Q: A methionine sits on a helix at the heart of this site, near two alanines. The target is a transcriptional regulator with an XRE-family HTH domain from Alphaproteobacteria, and the binder is a 78-residue minibinder.

Target sequence: MKPIQLKMARAAAGLGVRELAEKAGVTANTVTRIENGADAKQSTLDALRAVLEKDVIFLEDGATTPGGPGVRVRLASRSTIDTNEGQVIQYPEFLEGDGGPGSGG

Starting binder: GIDMVYRDKKTGNLVAVYRLKEGRPITVPVYEDAGPAEIDRAVDRNAAVMARKGMPLSKKEIREVKAFIKMLLRIFNQ

Predicted complex (target, then binder):
């Protein structure tokens, strides 16, 4: 689990830093430091991962999703608030800025 | 809400699959160094591109996407 994936998972799970720390049995400072790239014991990373995996799936580099490492919200967690499950719209980059891949303009 | 977030290896951007309040998911790259005016301009340009591809966003949806990107940037720039 990379530092960026920890931020991604926490944002997707809707958890604050203190909430995640409490659930994982670590300090809020530990969570913040790890999110900013500090080294951590594997046991600490595993505890954080275990809490977050209740709401998200960690996607490794080379997963079937486009791009690098990321997270996916588990279906049960995603559907608790939405009243309309819209169709998934598959299209290229939404924000095709001047420098984006495949930008035509 | 957020359906998925990942790092695009090709561009280096964060990318979110975001579910609009009307239920339609969209894929949104997030420019971590962009200011509010740059975000507004980029969303407007990409909304025009989406409209030409037959996937228009309403004015309400455009405002929602702009707000979402700005919120996500606050989380990632802490």
């Amino acid at each position: 689990m990379k530092p960026i994936q920890l931020k991604m998972a926490r944002a997707a799970a809707g958890l604050g830093v203190r909430e995640l720390a409490e659930k994982a049995g670590v300090t809020a400072n530990t969570v913040t430091r790890i999110e900013n790239g500090a080294d951590a014991k594997q046991s600490t990373l595993d505890a954080l991962r275990a809490v977050l995996e209740k709401d998200v799936i960690f996607l490794e580099d080379g997963a079937t999703t486009p791009g690098g490492p990321g997270v996916r919200v588990r279906l049960a967690s995603r559907s608790t608030i939405d009243t309309n499950e819209g169709q998934v719209i598959q299209y290229p980059e939404f924000l095709e800025g001047d420098g984006g891949p495949g930008s035509g303009g | 809400g957020i359906d998925m977030v990942y790092r695009d290896k090709k561009t280096g951007n964060l990318v979110a699959v975001y579910r609009l309040k009307e239920g339609r998911p969209i894929t949104v790259p997030v420019y971590e160094d962009a200011g509010p005016a740059e975000i507004d301009r980029a969303v407007d340009r990409n909304a025009a591109v989406m409209a030409r591809k037959g996937m228009p966003l309403s004015k309400k949806e455009i405002r929602e996407v702009k707000a979402f990107i700005k919120m996500l940037l606050r989380i990632f720039n802490q």

How do they meet?

A: Structures and outcomes alike come from computed assessments of the interface, not from measurement. The binder's first strand pairs with the target's backbone at Val71 and Val73, its second helix meets the target helix bearing Met8, and its first helix and third strand contact target Phe94 and Leu95.

Q: What does p.Asp3Phe do in the binder's first strand?

A: It is predicted to bind worse. Binder Asp3 makes a backbone hydrogen bond with target Val73, but the variant cannot be placed reliably, leaving the cause open.

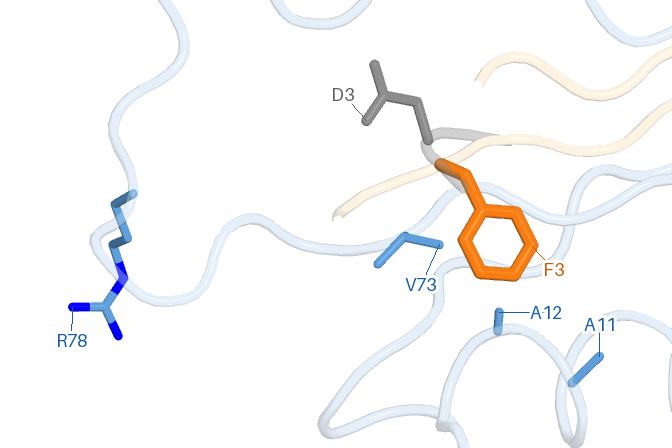
The p.Asp3Phe replacement, old side chain gray and new orange, with target Ala11, Ala12, Val73 and Arg78 in blue. Each close-up shows one of several predicted models, with close polar atoms joined by dashes; the text follows the consensus of the predictions, so the two can differ.

Q: And p.Leu14Ser in the second strand with p.Lys53Phe in the first helix?

A: The pair is expected to reduce affinity. Binder Leu14 grazes target Met8, and binder Lys53 forms a salt bridge with target Glu96, which phenylalanine cannot do. The variant's placement is too uncertain to assign blame.

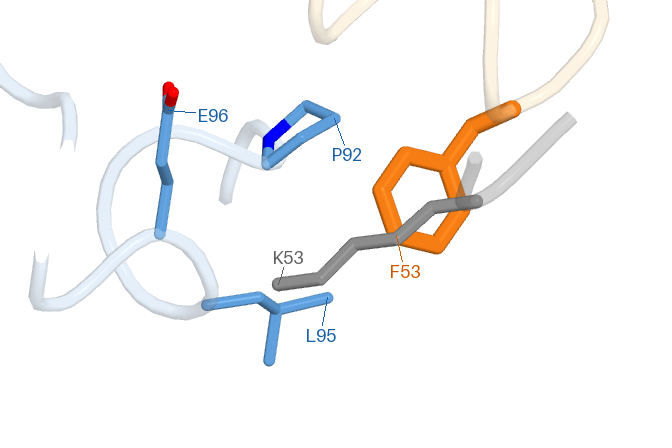
The p.Lys53Phe replacement with target Pro92, Leu95 and Glu96.

Q: What about p.Leu72Phe in the second helix?

A: It is predicted to bind far better and becomes the current lead. The leucine has no consistent contact, whereas the phenylalanine rests against target Ala11 and Ala12, whose small side chains plausibly leave room for a ring. The binder shifts, gaining hydrogen bonds to target Arg10 and Val17 and losing the bridge to Glu96.

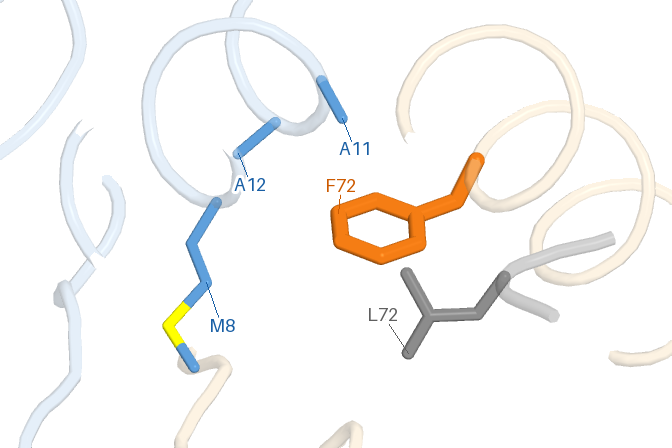
The p.Leu72Phe replacement with target Met8, Ala11 and Ala12.

Q: How does p.Lys9Asn fare, in the loop after the first strand?

A: It is expected to enhance affinity and is carried forward. The lysine lies against target Gly67 and Gly68; the asparagine, in a shifted pose, only brushes that loop. These contacts do not explain the gain.

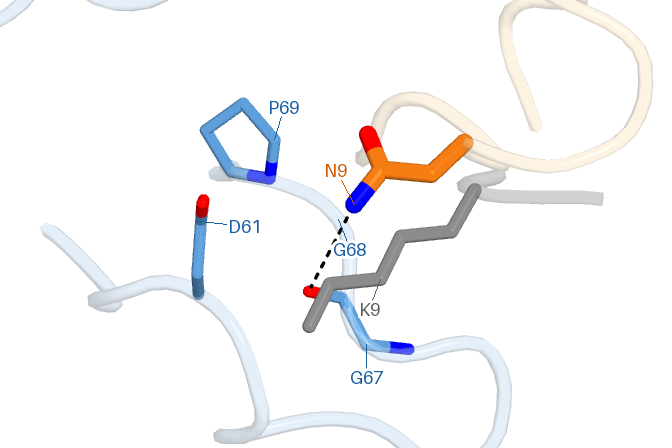
The p.Lys9Asn replacement with target Asp61, Gly67, Gly68 and Pro69.

Q: What of p.Val5Ile in the first strand with p.Asn9Glu?

A: That design is predicted to bind far worse. Isoleucine keeps valine's packing against target Met8 and its backbone bond to Val71. The glutamate meets target Gly68 and Pro69 but brings its negative charge near Asp61. Repulsion is plausible, though the trial isolates neither replacement.

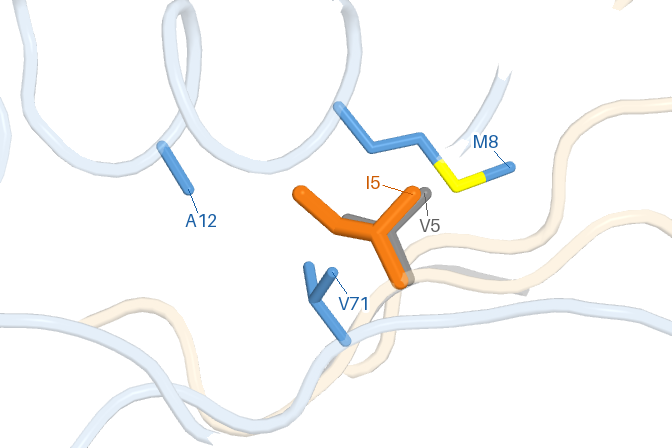
The p.Val5Ile replacement with target Met8, Ala12 and Val71.

Q: And p.Met4Glu, on the same strand?

A: It is expected to reduce affinity. Both side chains touch target Leu59 and Arg72, and glutamate adds a salt bridge to that arginine, but binder Asp3 loses its own bridge there. The charge may simply displace an existing pairing while suiting the leucine poorly.

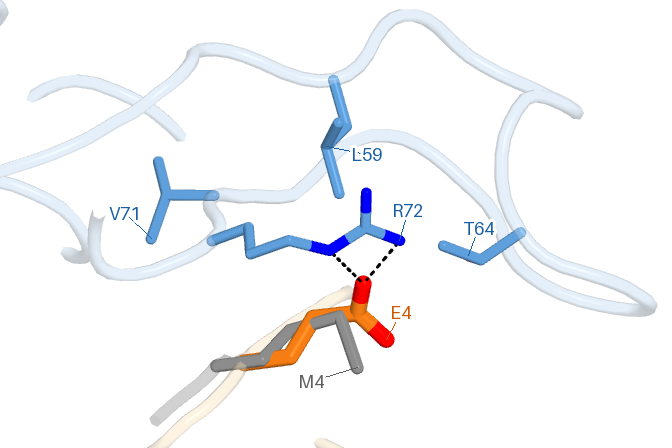
The p.Met4Glu replacement with target Leu59, Thr64, Val71 and Arg72.

Q: What happens with p.Glu22Val, in a loop?

A: The variant is predicted to bind far worse. A faint contact with target Tyr91 disappears, the pose moves, and binder Gln78 loses its hydrogen bond to target Val17. The local change hardly accounts for so large an effect.

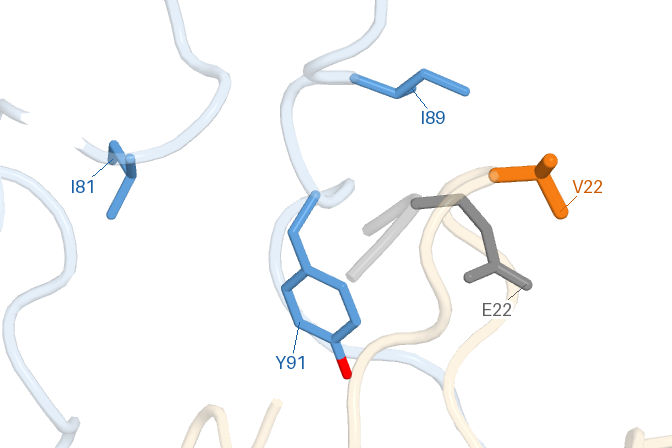
The p.Glu22Val replacement with target Ile81, Ile89 and Tyr91.

Q: And p.Glu22Asn together with p.Phe72Met?

A: A large reduction in affinity is expected. The asparagine has no stable contact, and the methionine only skims target Ala11, where the ring covers both alanines. Lost packing may matter, but so may losing binder Glu22, given the previous trial.

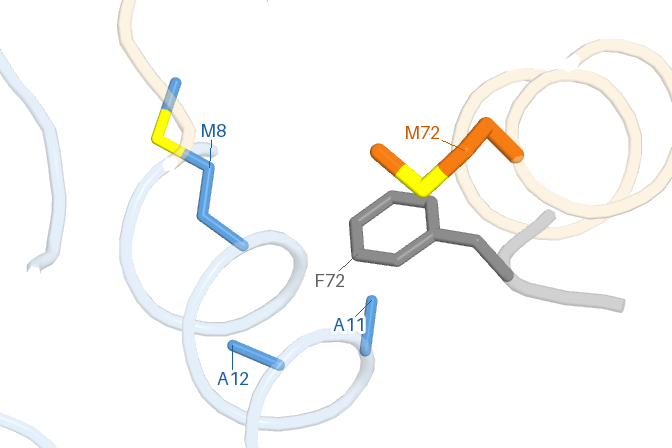
The p.Phe72Met replacement with target Met8, Ala11 and Ala12.

Q: What does the loop replacement p.Arg24Asn do?

A: Predicted affinity is about the same, so the current lead stands. The arginine leans on target Tyr91 and the asparagine finds no lasting partner, suggesting that this contact is dispensable.

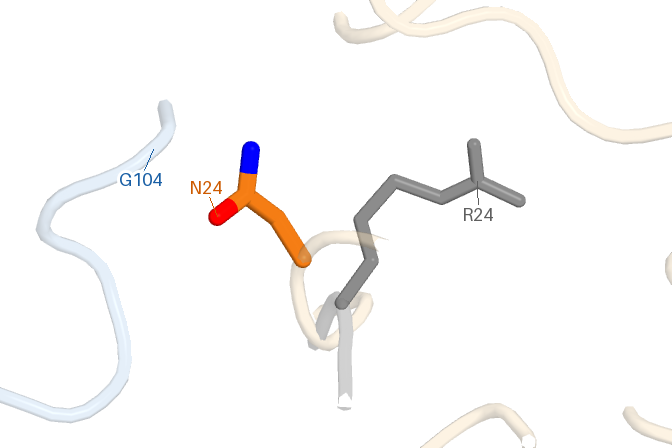
The p.Arg24Asn replacement with target Gly104.

Q: How about p.Phe76Gln in the second helix?

A: It is predicted to bind worse. The ring nestles against target Ile4, Lys7, Met8 and Ala11. Glutamine has a backbone hydrogen bond with target Arg10 but gives up Ile4 and Met8, probably because a polar amide suits those hydrophobic side chains less well.

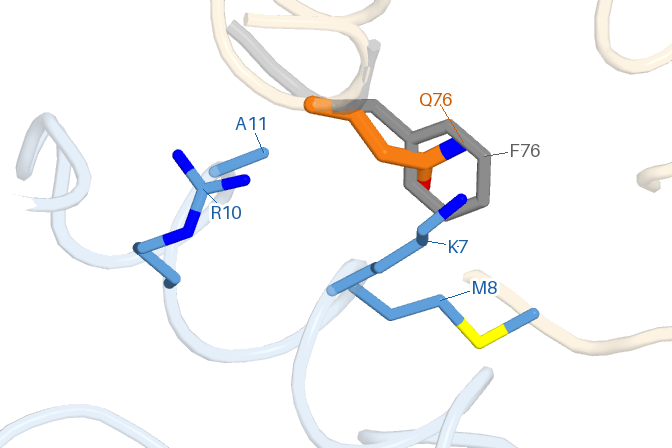
The p.Phe76Gln replacement with target Lys7, Met8, Arg10 and Ala11.

Q: And p.Val5Met with p.Tyr6Phe, both in the first strand?

A: Together they are expected to reduce affinity. Methionine keeps the backbone bond to target Val71 but loses valine's contact with Met8, while the neighbouring ring moves from target Pro66 to Gly67 and Tyr91. Branched valine generally favors strands, but either replacement could be responsible.

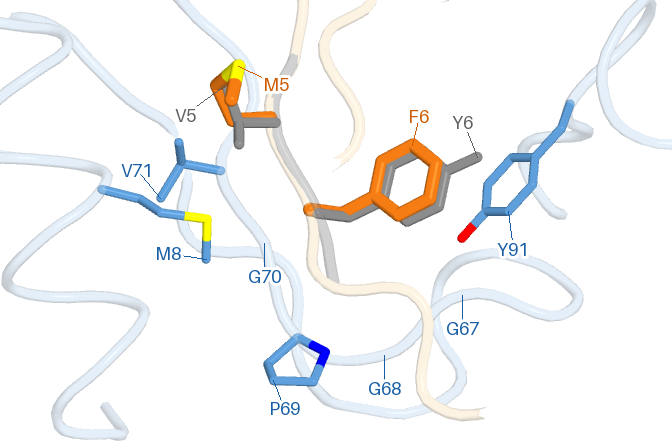
The p.Val5Met and p.Tyr6Phe replacements with target Met8, Gly67, Val71 and Tyr91.

Q: What about p.Arg7Leu in the first strand with p.Ala16Phe in the second?

A: This design is predicted to bind better, and both replacements join the current lead. Leucine retains arginine's contact with target Ile4 and its backbone bond to Pro69, and adds nonpolar packing against that proline. Binder position 16 has no regular target contact before or after, though an indirect contribution remains possible.

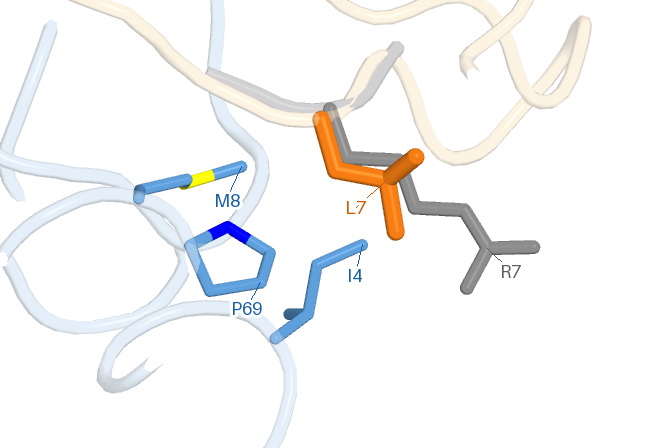
The p.Arg7Leu replacement with target Ile4, Met8 and Pro69.

Q: How does p.Thr11Tyr fare, in a loop?

A: It is expected to leave affinity essentially unchanged and is not kept. Unlike threonine, tyrosine reaches target Gly99 and Gly100, but that glycine-rich tail is probably too flexible to offer much.

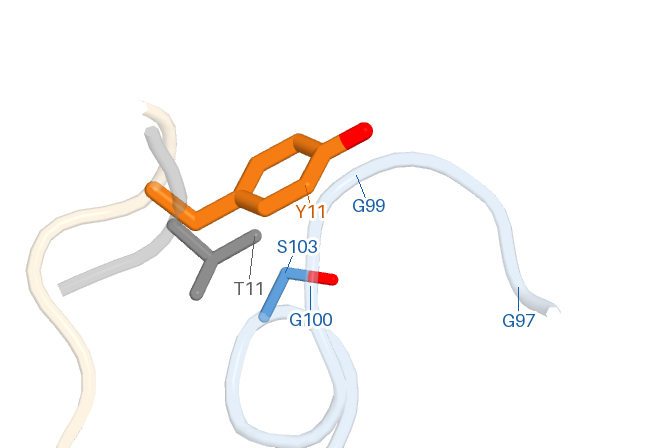
The p.Thr11Tyr replacement with target Gly97, Gly99, Gly100 and Ser103.

Q: And p.Gly1Tyr at the amino terminus with p.Leu20Trp in a loop?

A: The combination is predicted to bind far worse. Tyrosine trades glycine's light touch on target Arg78 for packing against Leu75, and binder Ile2 and Asp3 lose their bonds to that arginine. Neither residue at binder position 20 holds a target contact, and the two effects cannot be separated.

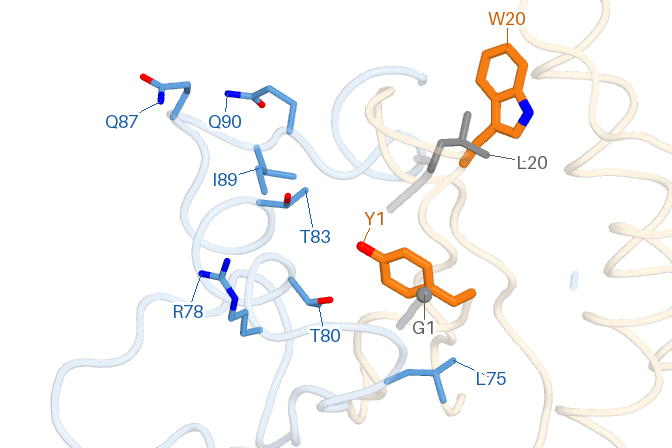
The p.Gly1Tyr and p.Leu20Trp replacements with target Leu75, Arg78, Ile89 and Gln90.

Q: What does p.Phe76Trp do?

A: It is expected to reduce affinity sharply. Tryptophan still touches target Ile4, Lys7 and Met8, but the backbone hydrogen bond switches from target Arg10 to Lys7. Binder Ile2 and Val5 also lose packing, so the larger ring may push the binder out of position.

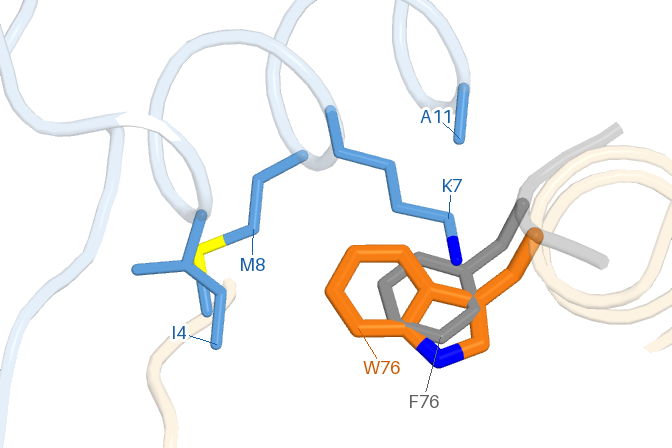
The p.Phe76Trp replacement with target Ile4, Lys7, Met8 and Ala11.

Q: And p.Leu20Val?

A: It is predicted to bind far worse. Neither side chain consistently meets the target, although the pose shifts and binder Ile2 leaves target Val73. Contacts explain little here; the leucine may support the binder's own fold.

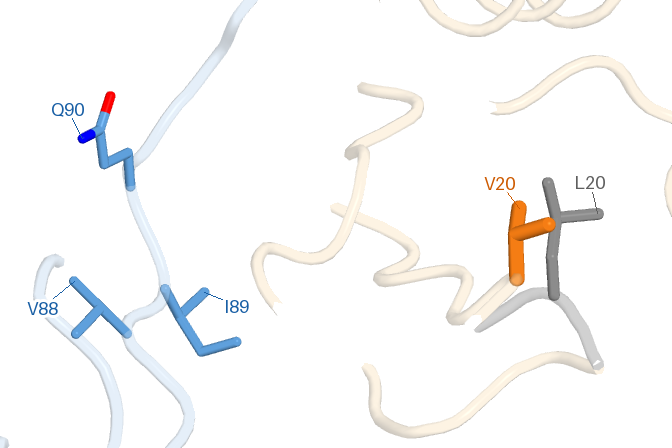
The p.Leu20Val replacement with target Val88, Ile89 and Gln90.

Q: Which design ranks highest overall?

A: The one carrying p.Arg7Leu, p.Lys9Asn, p.Ala16Phe and p.Leu72Phe. It is predicted to bind far better than the start, with a confidently modelled interface.

Its sequence: GIDMVYLDNKTGNLVFVYRLKEGRPITVPVYEDAGPAEIDRAVDRNAAVMARKGMPLSKKEIREVKAFIKMFLRIFNQ

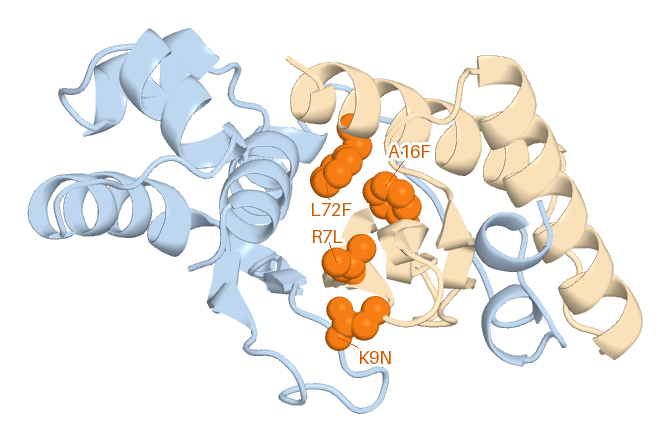
The whole final complex, target pale blue and binder pale orange, with side chains that differ from the start as orange spheres.

Q: What does this target want from a binder?

A: The predictions favor two anchors. One is a strand that pairs with the target's backbone at Pro69, Val71 and Val73. Along it, binder Asp3 bridges to target Arg72 and Arg78, while binder Met4, Val5 and Leu7 supply nonpolar packing, though the leucine's benefit is seen only alongside Phe16. The other is a helix presenting binder Phe72 to target Met8, Ala11 and Ala12, and binder Phe76 to target Ile4, Lys7 and Met8. Phenylalanine outranks leucine at 72, and both glutamine and tryptophan at 76.

In the binder's loops, the predictions favor Asn9, Leu20 and Glu22 despite their sparse contacts. They argue against glutamate at binder position 4 and, less certainly, an acid near target Asp61, and show no reward for reaching the target's glycine-rich tail.